# Reshaping a nanobody against a Halobacillus DinB-like protein

The target is a DinB-like domain-containing protein from Halobacillus: MTMREVFLDQLAAIYDENNWFVCYEMSIQDLEDYQVHERPDDEQTHSIAELLNHLYFYNYRYLCRFRGEEIDELPRYYDTFQDHGTLSWRQVAASNSVVLSEFRKEIKRCSDEKLEKWATTLSHLFIHNAYHIGQVVHIRKQFGTWSLSPVVRG

The starting nanobody, numbered sequentially along its chain, is: QVQLQESGGGLVQAGGSLRLSCAKSGRTSDIFVDGWFRQAPGKEREFVAAINDGLLARNYADSVKGRFTILRDKGMNTAYLQMNSLEPEDTAVYYCAASEGPLFKPELFQFWGQGTQVTVSS

Here is the predicted structure of the unmutated complex.
């Protein structure tokens, strides 16, 4: 497998194709408004909506960097788990899918040289997504809102 | 629907500055990206700048980088284009635009203003 094929496989695993674990799209399937705003155990675990804001924030900004678009420096103590705007959680969730789909297109068409330069960054971004997808699924199981039976290797 | 209203155009000498404003009204809660485009006589409309303020991200056409700044005021539901160091080549009708998606792709902008003339004299 080429490096490009490996990264496309990893992107699919966190985005839209179940593999060792459920992908992003499966993790949020059938969510209702009640299920996304409550923080479990109240102290160190963000709500699902907060996790979605956080994933969208980093996926979007790294897509911008990958495309050569400008991003501002973060203000001190910027809370990436908050929306900071007027978007609903459904809009955030849908926009994260748009971002991941665009990232797939960019990785397919970028030069091998660019892919090599970005390899470490992409690897960490995908691990970051997997980490928080695991949290989403865990929260759903804690609240009894995980009724899906996906076919996964793990 | 979303309605867009530009203001701030006019005549300015080369080297001068102008600030364009784009007020949005209607169903604006679905808007992710504000943008500015321009069209000189006999040319196609071209991308100038865009902002996704909620994600602290901006995009500029190469011809305006360092001279133009796009800004947003959430409280006034208004986007701005600050244009500095203006050149005669910046003469065009400027259009504000908006998108219900997060990407800066020019073809994804769905809502458009009527345009405001900017004329830069030598």
């Amino acid at each position: 497998m080429t490096m490009r094929e490996v990264f496309l496989d990893q992107l699919a695993a966190i985005y839209d194709e179940n593999n060792w674990f459920v992908c992003y799209e499966m993790s949020i399937q059938d969510l209702e408004d009640y299920q996304v705003h409550e923080r479990p155990d109240d102290e160190q675990t963000h709500s699902i909506a907060e996790l979605l804001n956080h994933l969208y924030f980093y996926n979007y900004r790294y897509l911008c960097r990958f495309r050569g678009e400008e991003i501002d420096e973060l203000p001190r103590y910027y809370d990436t788990f908050q929306d900071h705007g007027t978007l609903s959680w459904r809009q955030v969730a849908a926009s994260n899918s748009v971002v991941l789909s665009e990232f797939r297109k960019e990785i397919k068409r970028c030069s091998d040289e660019k892919l090599e330069k970005w390899a470490t960054t992409l690897s960490h971004l995908f691990i970051h997504n997997a980490y928080h997808i695991g949290q989403v699924v865990h929260i759903r199981k804690q609240f009894g809102t995980w009724s899906l039976s996906p076919v996964v290797r793990g | 629907q979303v309605q867009l209203q530009e203001s701030g155009g006019g005549l300015v000498q080369a080297g001068g500055s102008l600030r364009l404003s784009c007020a949005k009204s209607g169903r604006t809660s679905d808007i992710f990206v504000d943008g500015w485009f321009r069209q000189a006589p006999g040319k196609e409309r071209e991308f100038v700048a865009a902002i996704n303020d909620g994600l602290l991200a901006r995009n500029y056409a190469d011809s305006v980088k360092g001279r133009f700044t796009i800004l947003r005021d959430k409280g006034m539901n208004t986007a701005y284009l600050q244009m500095n160091s203006l050149e005669p080549e910046d003469t065009a009708v400027y259009y504000c635009a908006a998108s219900e998606g997060p990407l800066f792709k020019p073809e994804l902008f769905q809502f458009w203003g009527q345009g405001t003339q900017v004329t830069v004299s030598s």

All structures and binding outcomes here are computed predictions, and none has been measured.

## 1. N52L + G54N

In the binder's CDR2, Asn52 hydrogen-bonds to and packs against target Tyr60, while Gly54 only grazes target Tyr78 and Asp83. Judged against the starting design, our first reference, the pair confers greatly diminished predicted binding. No reliable bound structure emerges. Leucine cannot make the side-chain hydrogen bond of Asn52, which may matter, though the two changes are tested together.

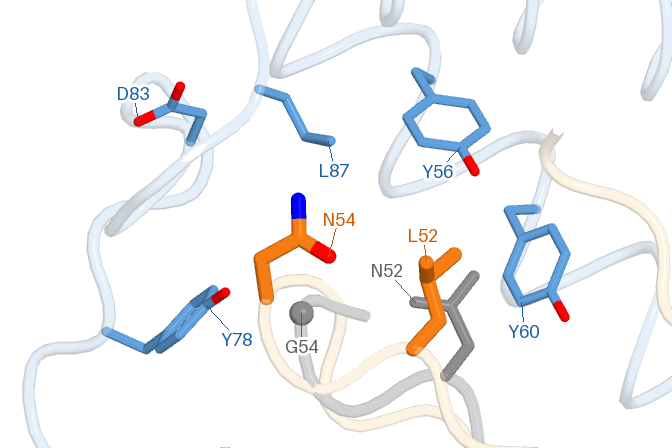
G54N and N52L near target Tyr56, Tyr60, Tyr78 and Asp83, with old side chains in gray, new ones in orange and target residues in blue. The close-ups each come from a single predicted structure, whose polar contacts are dashed; the text goes by what most predictions agree on, which may be fewer bonds.

## 2. L55Y + A57R + N59Y

Binder Leu55 lies against target Tyr56, Phe57 and Tyr60, and its backbone hydrogen-bonds to Arg61. Binder Ala57 and Asn59 rest on target Tyr60 and Glu69, respectively. These changes severely impair modelled binding, leaving the placement uncertain. Three larger side chains may be more than this stretch of CDR2 can fit.

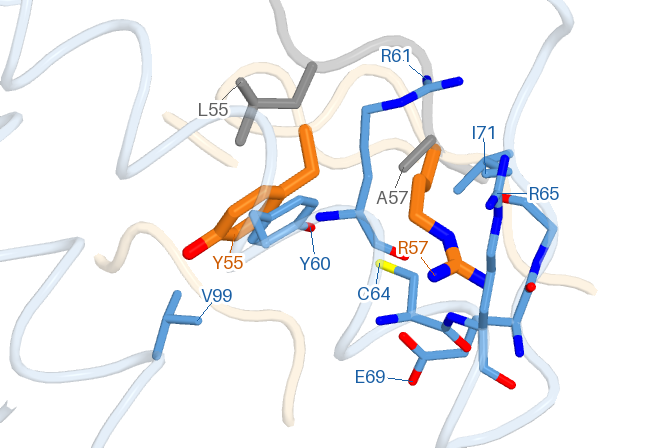
L55Y and A57R laid onto the reference pose, near target Tyr60, Arg61, Cys64 and Glu70.

## 3. L56V + K105T

Binder Leu56 packs on target Asp72 and Tyr78, with backbone hydrogen bonds to Arg61 and Asp72. In CDR3, Lys105 forms a salt bridge with target Glu102, close to the target's positively charged Arg67 and Lys105. This variant is one to drop, as it is predicted to bind far worse. Its position on the target is unresolved. Threonine gives up the salt bridge, and β-branched valine may strain the CDR2 backbone.

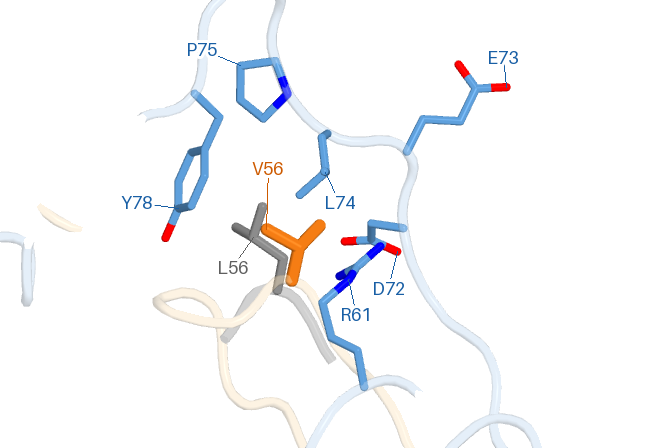
L56V near target Arg61, Asp72, Leu74 and Tyr78.

## 4. D30N + G54N + F104L

In CDR1, Asp30 hydrogen-bonds to target Gln91. Binder Gly54 makes little contact, and Phe104 leans on target Glu69. With these changes, binding is expected to improve, and this design becomes the reference.

Asn30 and Leu104 keep their predecessors' contacts, while Asn54 brushes target Tyr78 and Gly85 through Leu87. Binder Lys105 now packs on target Arg67 and Glu102 and is no longer close to the target's own Lys105. Less repulsion may help, but no single change can take the credit. Since G54N is tolerated here, N52L looks the likelier problem in design 1.

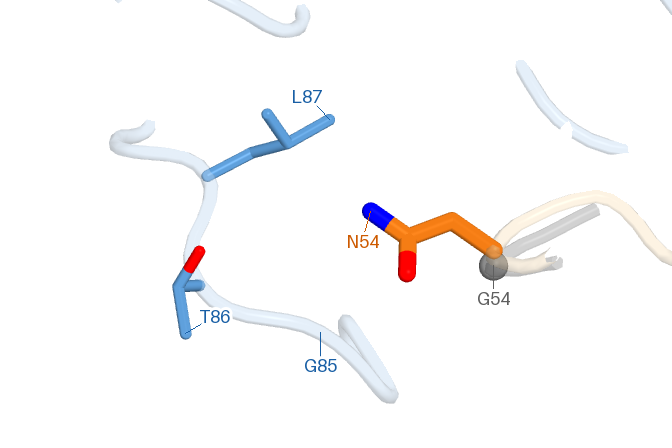
G54N beside target Gly85, Thr86 and Leu87.

## 5. L55W + R58H + P102E

Binder Leu55 sits on the target's aromatic patch. Arg58 pairs its backbone with target Glu70 and forms a salt bridge with Asp72. In CDR3, Pro102 packs on target Tyr56, Tyr60, Ser95 and Val98, and its backbone hydrogen-bonds to Tyr60. The computed interface after these changes is much less stable, with no trustworthy arrangement. Added bulk, a weakened charge pair and an acid on a largely nonpolar surface could all contribute.

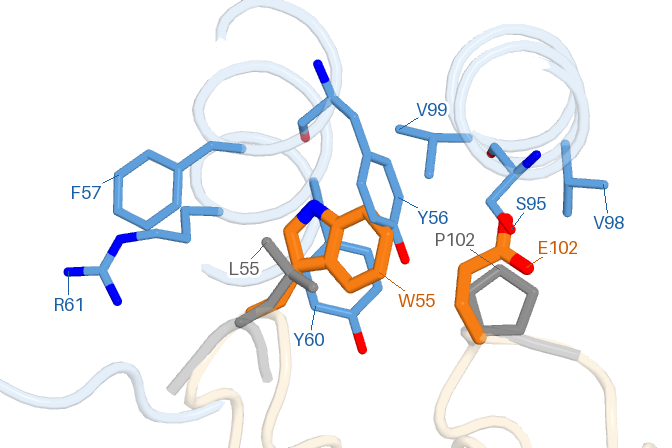
P102E and L55W laid onto the reference pose, near target Tyr56, Phe57, Tyr60 and Val98.

## 6. L55P + L104F

Binder Leu55 touches the three target aromatics and Arg61, and Leu104 touches target Glu69. This variant's predicted affinity sinks far below the reference.

Phe104 keeps its contact. Pro55 still packs on the aromatics but loses the hydrogen bond to Arg61. Binder Leu56 loses its backbone pairing with target Asp72 and its packing on Tyr78, and framework Tyr60 leaves target Glu70. Although binder Asn54 gains contacts with target Tyr56 and Leu87, proline's rigid ring probably distorts the loop.

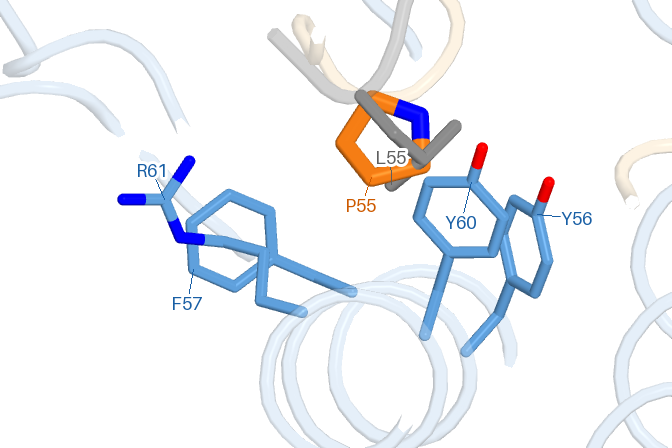
L55P against target Tyr56, Phe57, Tyr60 and Arg61.

## 7. L55F + L56G

Binder Leu55 covers the aromatic patch, and Leu56 contacts target Arg61, Asp72 and Tyr78. Relative to the reference, the pair confers sharply reduced predicted binding. Phe55 makes the same contacts as leucine, while Gly56 retains only the backbone pairing with Asp72. Either the lost contacts or a poorer fit of the ring could be responsible, and this design cannot tell them apart.

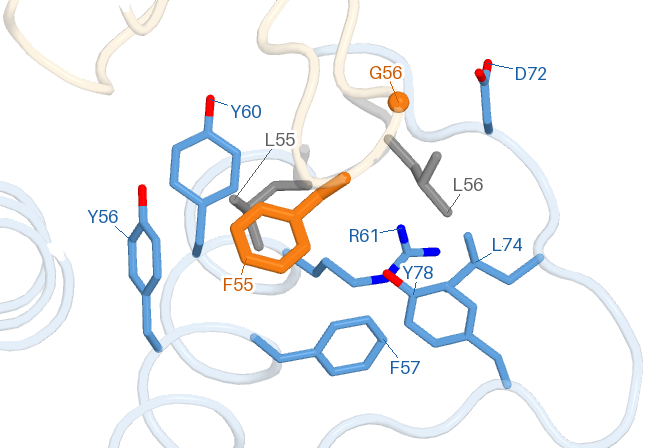
L55F and L56G near target Tyr56, Phe57, Tyr60, Arg61, Asp72 and Tyr78.

## 8. N54Y + L104F

Binder Asn54 skims target Tyr78 and the loop around Gly85, and Leu104 rests on target Glu69. Introducing these changes badly impairs computed binding, and the binder finds no convincing position. The starting design docks with Phe104, so suspicion falls more on tyrosine, which may be too large for position 54.

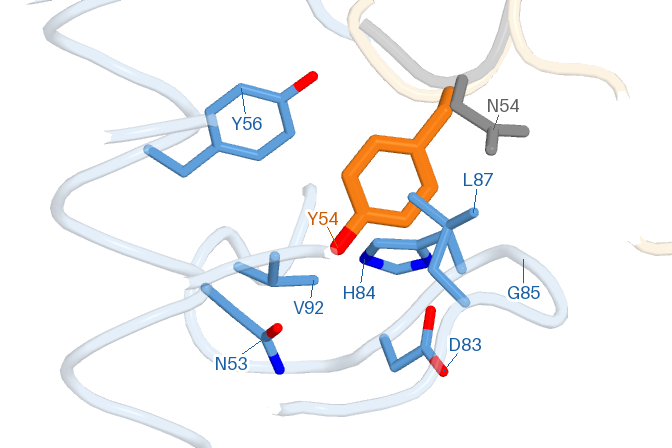
N54Y near target Tyr56, Asp83, His84, Gly85 and Leu87.

## 9. N30K + L55F + P102N

Binder Asn30 hydrogen-bonds to target Gln91, while Leu55 and Pro102 both press on target Tyr56 and Tyr60. This variant is set aside, with far worse predicted binding. The complex is too uncertain to read contacts from. Altering both residues that share those tyrosines may undermine the core of the interface.

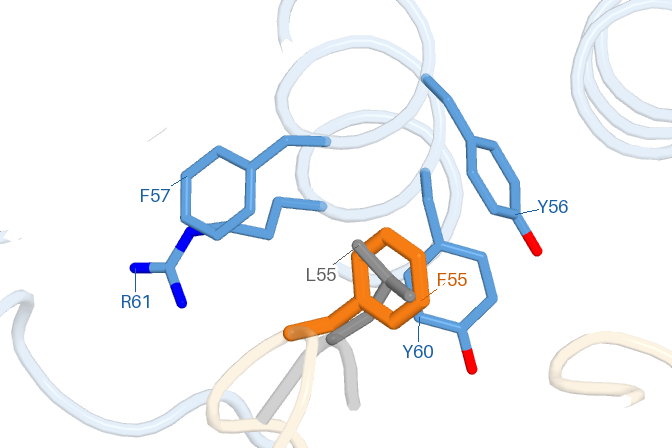
L55F beside target Tyr56, Phe57, Tyr60 and Arg61.

## 10. R58N + N59Y + P102W

Binder Arg58 holds target Glu70 and Asp72, Asn59 touches Glu69, and Pro102 nestles against the target's helices. If these changes are made, binding is expected to weaken drastically. No dependable binding mode appears. Asparagine cannot form the salt bridge, and tryptophan probably needs more room than proline's site offers.

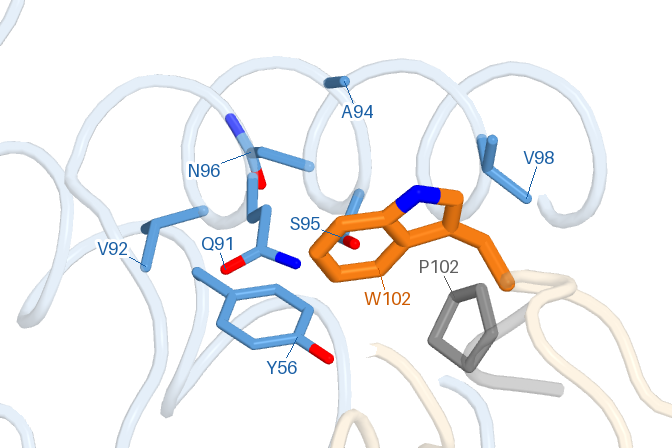
P102W laid onto the reference pose, near target Tyr56, Gln91, Ser95 and Val98.

## 11. N30S + F32H + L55F

In CDR1, Asn30 bonds to target Gln91 and Phe32 packs on target Leu87 and Ser95. Binder Leu55 occupies the aromatic patch. The modelled interface after these changes is far less stable.

Ser30 hardly reaches Gln91 and His32 keeps only Leu87, although binder Ser29 gains a backbone hydrogen bond to target Thr86. Phe55 keeps its contacts, but its neighbor Leu56 loses target Arg61 and Tyr78. The ring may nudge CDR2 aside while CDR1 loosens.

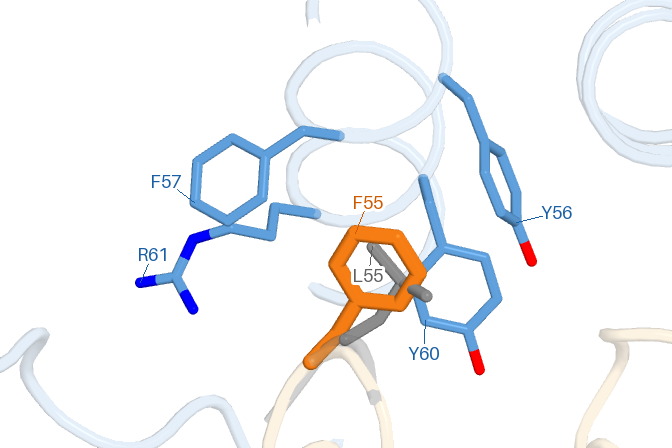
L55F with target Tyr56, Phe57, Tyr60 and Arg61.

## 12. R58K + N59Y + L104R

Binder Arg58 bridges to target Asp72, and both Asn59 and Leu104 touch target Glu69. The variant's computed affinity falls well below the reference, with no clear docking position. Keeping a positive charge at 58 and adding one near Glu69 is not enough in this combination, perhaps because the new side chains fit poorly.

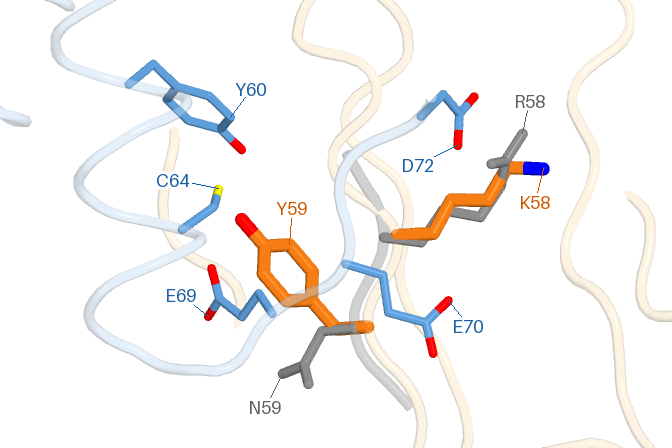
N59Y and R58K laid onto the reference pose, near target Glu69, Glu70 and Asp72.

## 13. R58W + L104Q

Binder Arg58 and Leu104 both meet the target's acidic loop, the first at Glu70 and Asp72, the second at Glu69. Compared with the reference, these changes confer much weaker predicted binding. The placement is again unreliable. Tryptophan offers Asp72 no countercharge, a plausible cost, while the effect of glutamine is unknown.

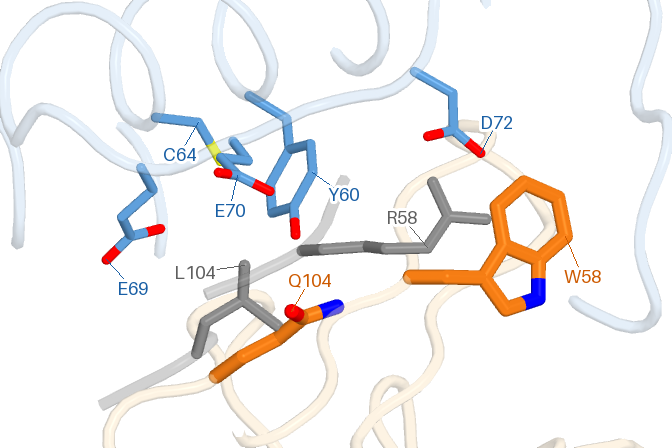
R58W and L104Q near target Glu69, Glu70 and Asp72.

## 14. R58Y + N59M

Binder Arg58 contacts target Glu70 and Asp72, with Asn59 alongside on Glu69. Together these changes strongly impair modelled binding.

Tyr58 keeps the backbone pairing with Glu70, packs on both acids and hydrogen-bonds to Asp72, but the salt bridge is gone. Met59 scarcely touches Glu69. Binder Leu56 gains target Leu74 while losing its Arg61 bond and Asp72 packing. Target Glu70 loses binder Tyr60 and gains a salt bridge with binder Lys65. The rearranged contacts apparently do not make up for the originals.

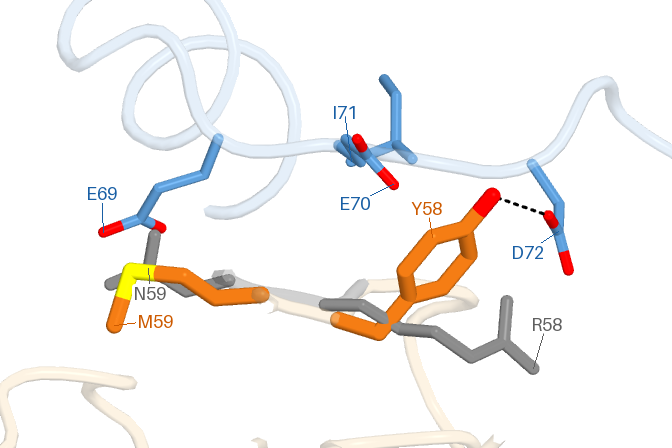
R58Y and N59M along target Glu69, Glu70, Ile71 and Asp72.

## 15. N52D + L103I

Binder Asn52 bonds to target Tyr60, and Leu103 packs on target Val98 and Glu102. This variant is discarded, since it is predicted to bind much worse. No credible complex is found. Both changes preserve size, so the added charge at 52 or the shifted branch at 103 may be what matters.

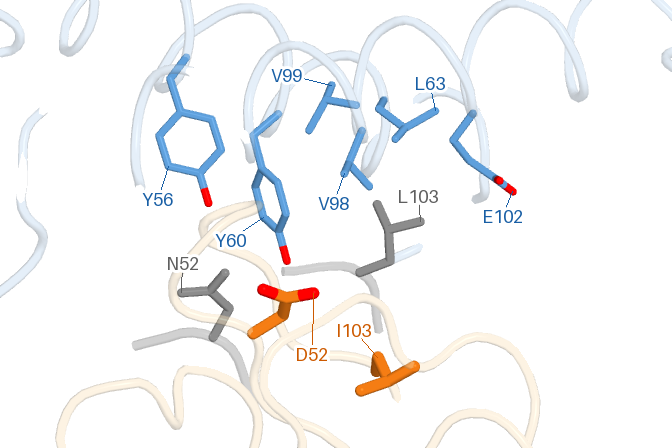
L103I and N52D laid onto the reference pose, near target Tyr56, Tyr60, Val98 and Glu102.

## 16. N52G + A57T

Binder Asn52 engages target Tyr60, while Ala57 now lightly touches target Tyr60, Cys64, Glu70 and Ile71. With this pair, binding is expected to weaken greatly, and the binder's location is uncertain. Glycine removes the side chain that holds Tyr60, and threonine may crowd the space around alanine.

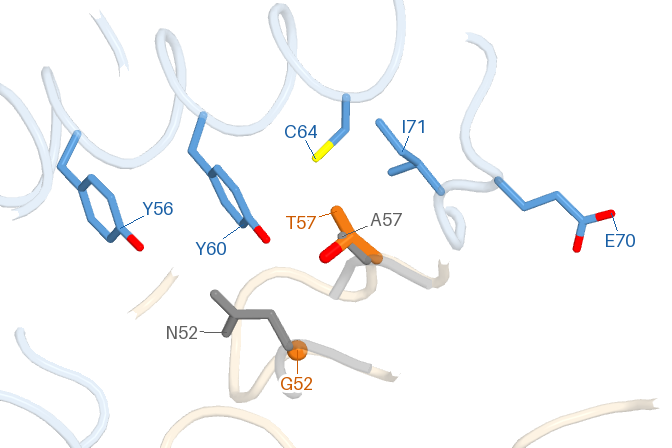
A57T and N52G near target Tyr56, Tyr60, Cys64, Glu70 and Ile71.

## 17. N54L + R58F + K105R

Binder Asn54 lies by the target's Gly85 loop. Binder Arg58 and Lys105 form salt bridges with target Asp72 and Glu102, respectively, and Lys105 also packs on target Arg67. The predicted interface after these changes is considerably less stable, with no well-defined orientation. Phenylalanine removes a salt bridge and leucine puts a nonpolar group by a polar loop, either of which could hurt.

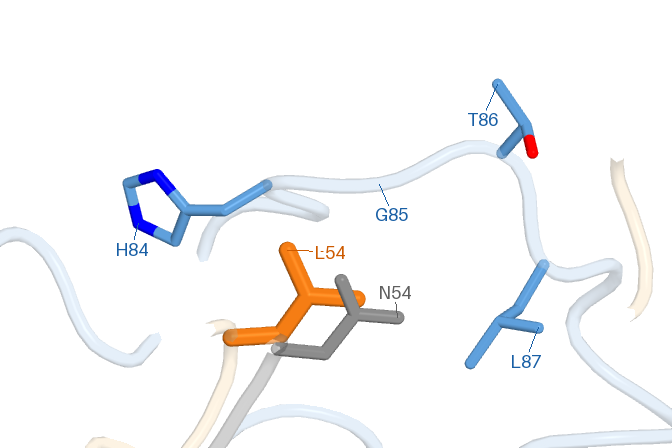
N54L beside target His84, Gly85, Thr86 and Leu87.

## 18. L56G + G101N

Binder Leu56 contacts target Arg61, Asp72 and Tyr78, while Gly101 in CDR3 has no consistent partner. This variant's predicted affinity rises above the reference, and both changes are kept.

Gly56 retains only the backbone pairing with Asp72, and Asn101 just grazes target Val98. Binder Asn54, however, gains hydrogen bonds to target Asp83 and the backbone of Gly85. Glycine may let CDR2 settle into these bonds, though its effect cannot be separated from G101N. L56G also appears in design 7, which makes L55F the stronger suspect there.

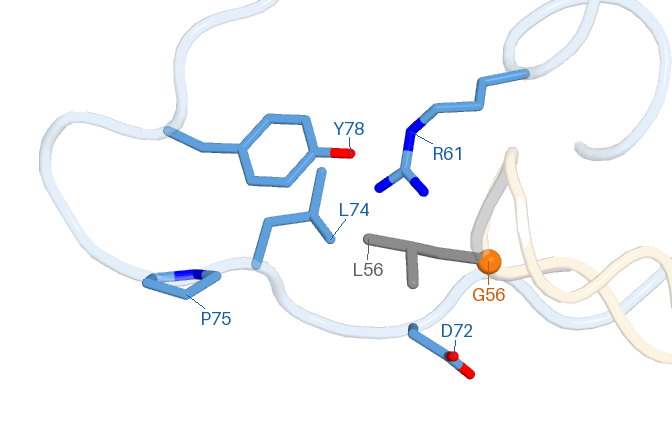
L56G near target Arg61, Asp72, Leu74 and Tyr78.

## The resulting design

The best design overall carries D30N + G54N + L56G + G101N + F104L. It has a confidently modelled interface and is predicted to bind far better than the start.

Its sequence is: QVQLQESGGGLVQAGGSLRLSCAKSGRTSNIFVDGWFRQAPGKEREFVAAINDNLGARNYADSVKGRFTILRDKGMNTAYLQMNSLEPEDTAVYYCAASENPLLKPELFQFWGQGTQVTVSS

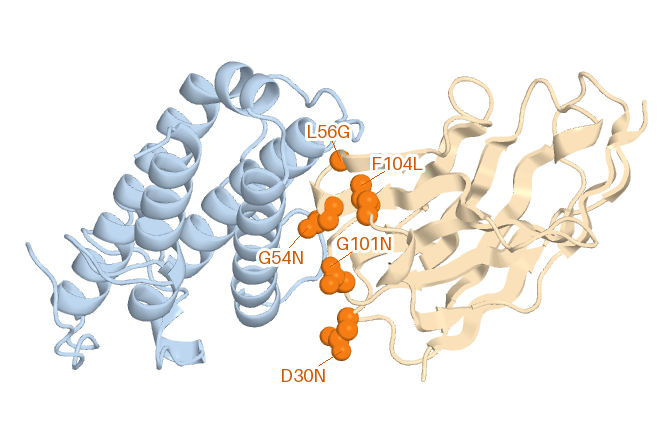
The whole final complex, with the target in pale blue, the binder in pale orange and side chains that differ from the start as orange spheres.

## What this target wants

Every design combines changes, so preferences at single positions are inferences. The predictions favor a core around target Tyr60, held by the binder's neutral, hydrogen-bonding Asn52, aliphatic Leu55 and compact Pro102, with a small Ala57 beside them. Along the target's acidic loop, they favor backbone pairing from binder positions 56 and 58, arginine at 58 for the salt bridge to Asp72, and Asn59 against Glu69. Position 56 can do without a side chain.

At the edges, the predictions favor small polar partners: binder Asn30 for target Gln91, and Asn54 for target Asp83 and Gly85. They also favor keeping binder Phe32 on target Leu87, Leu103 on Val98 and Lys105 paired with Glu102, while leucine suffices at 104.

They disfavor aromatics or proline at binder position 55, bulky residues at 54, 57 or 59, and replacing Asn52, Arg58 or Pro102. Every design containing such a change is predicted to bind far worse than its reference.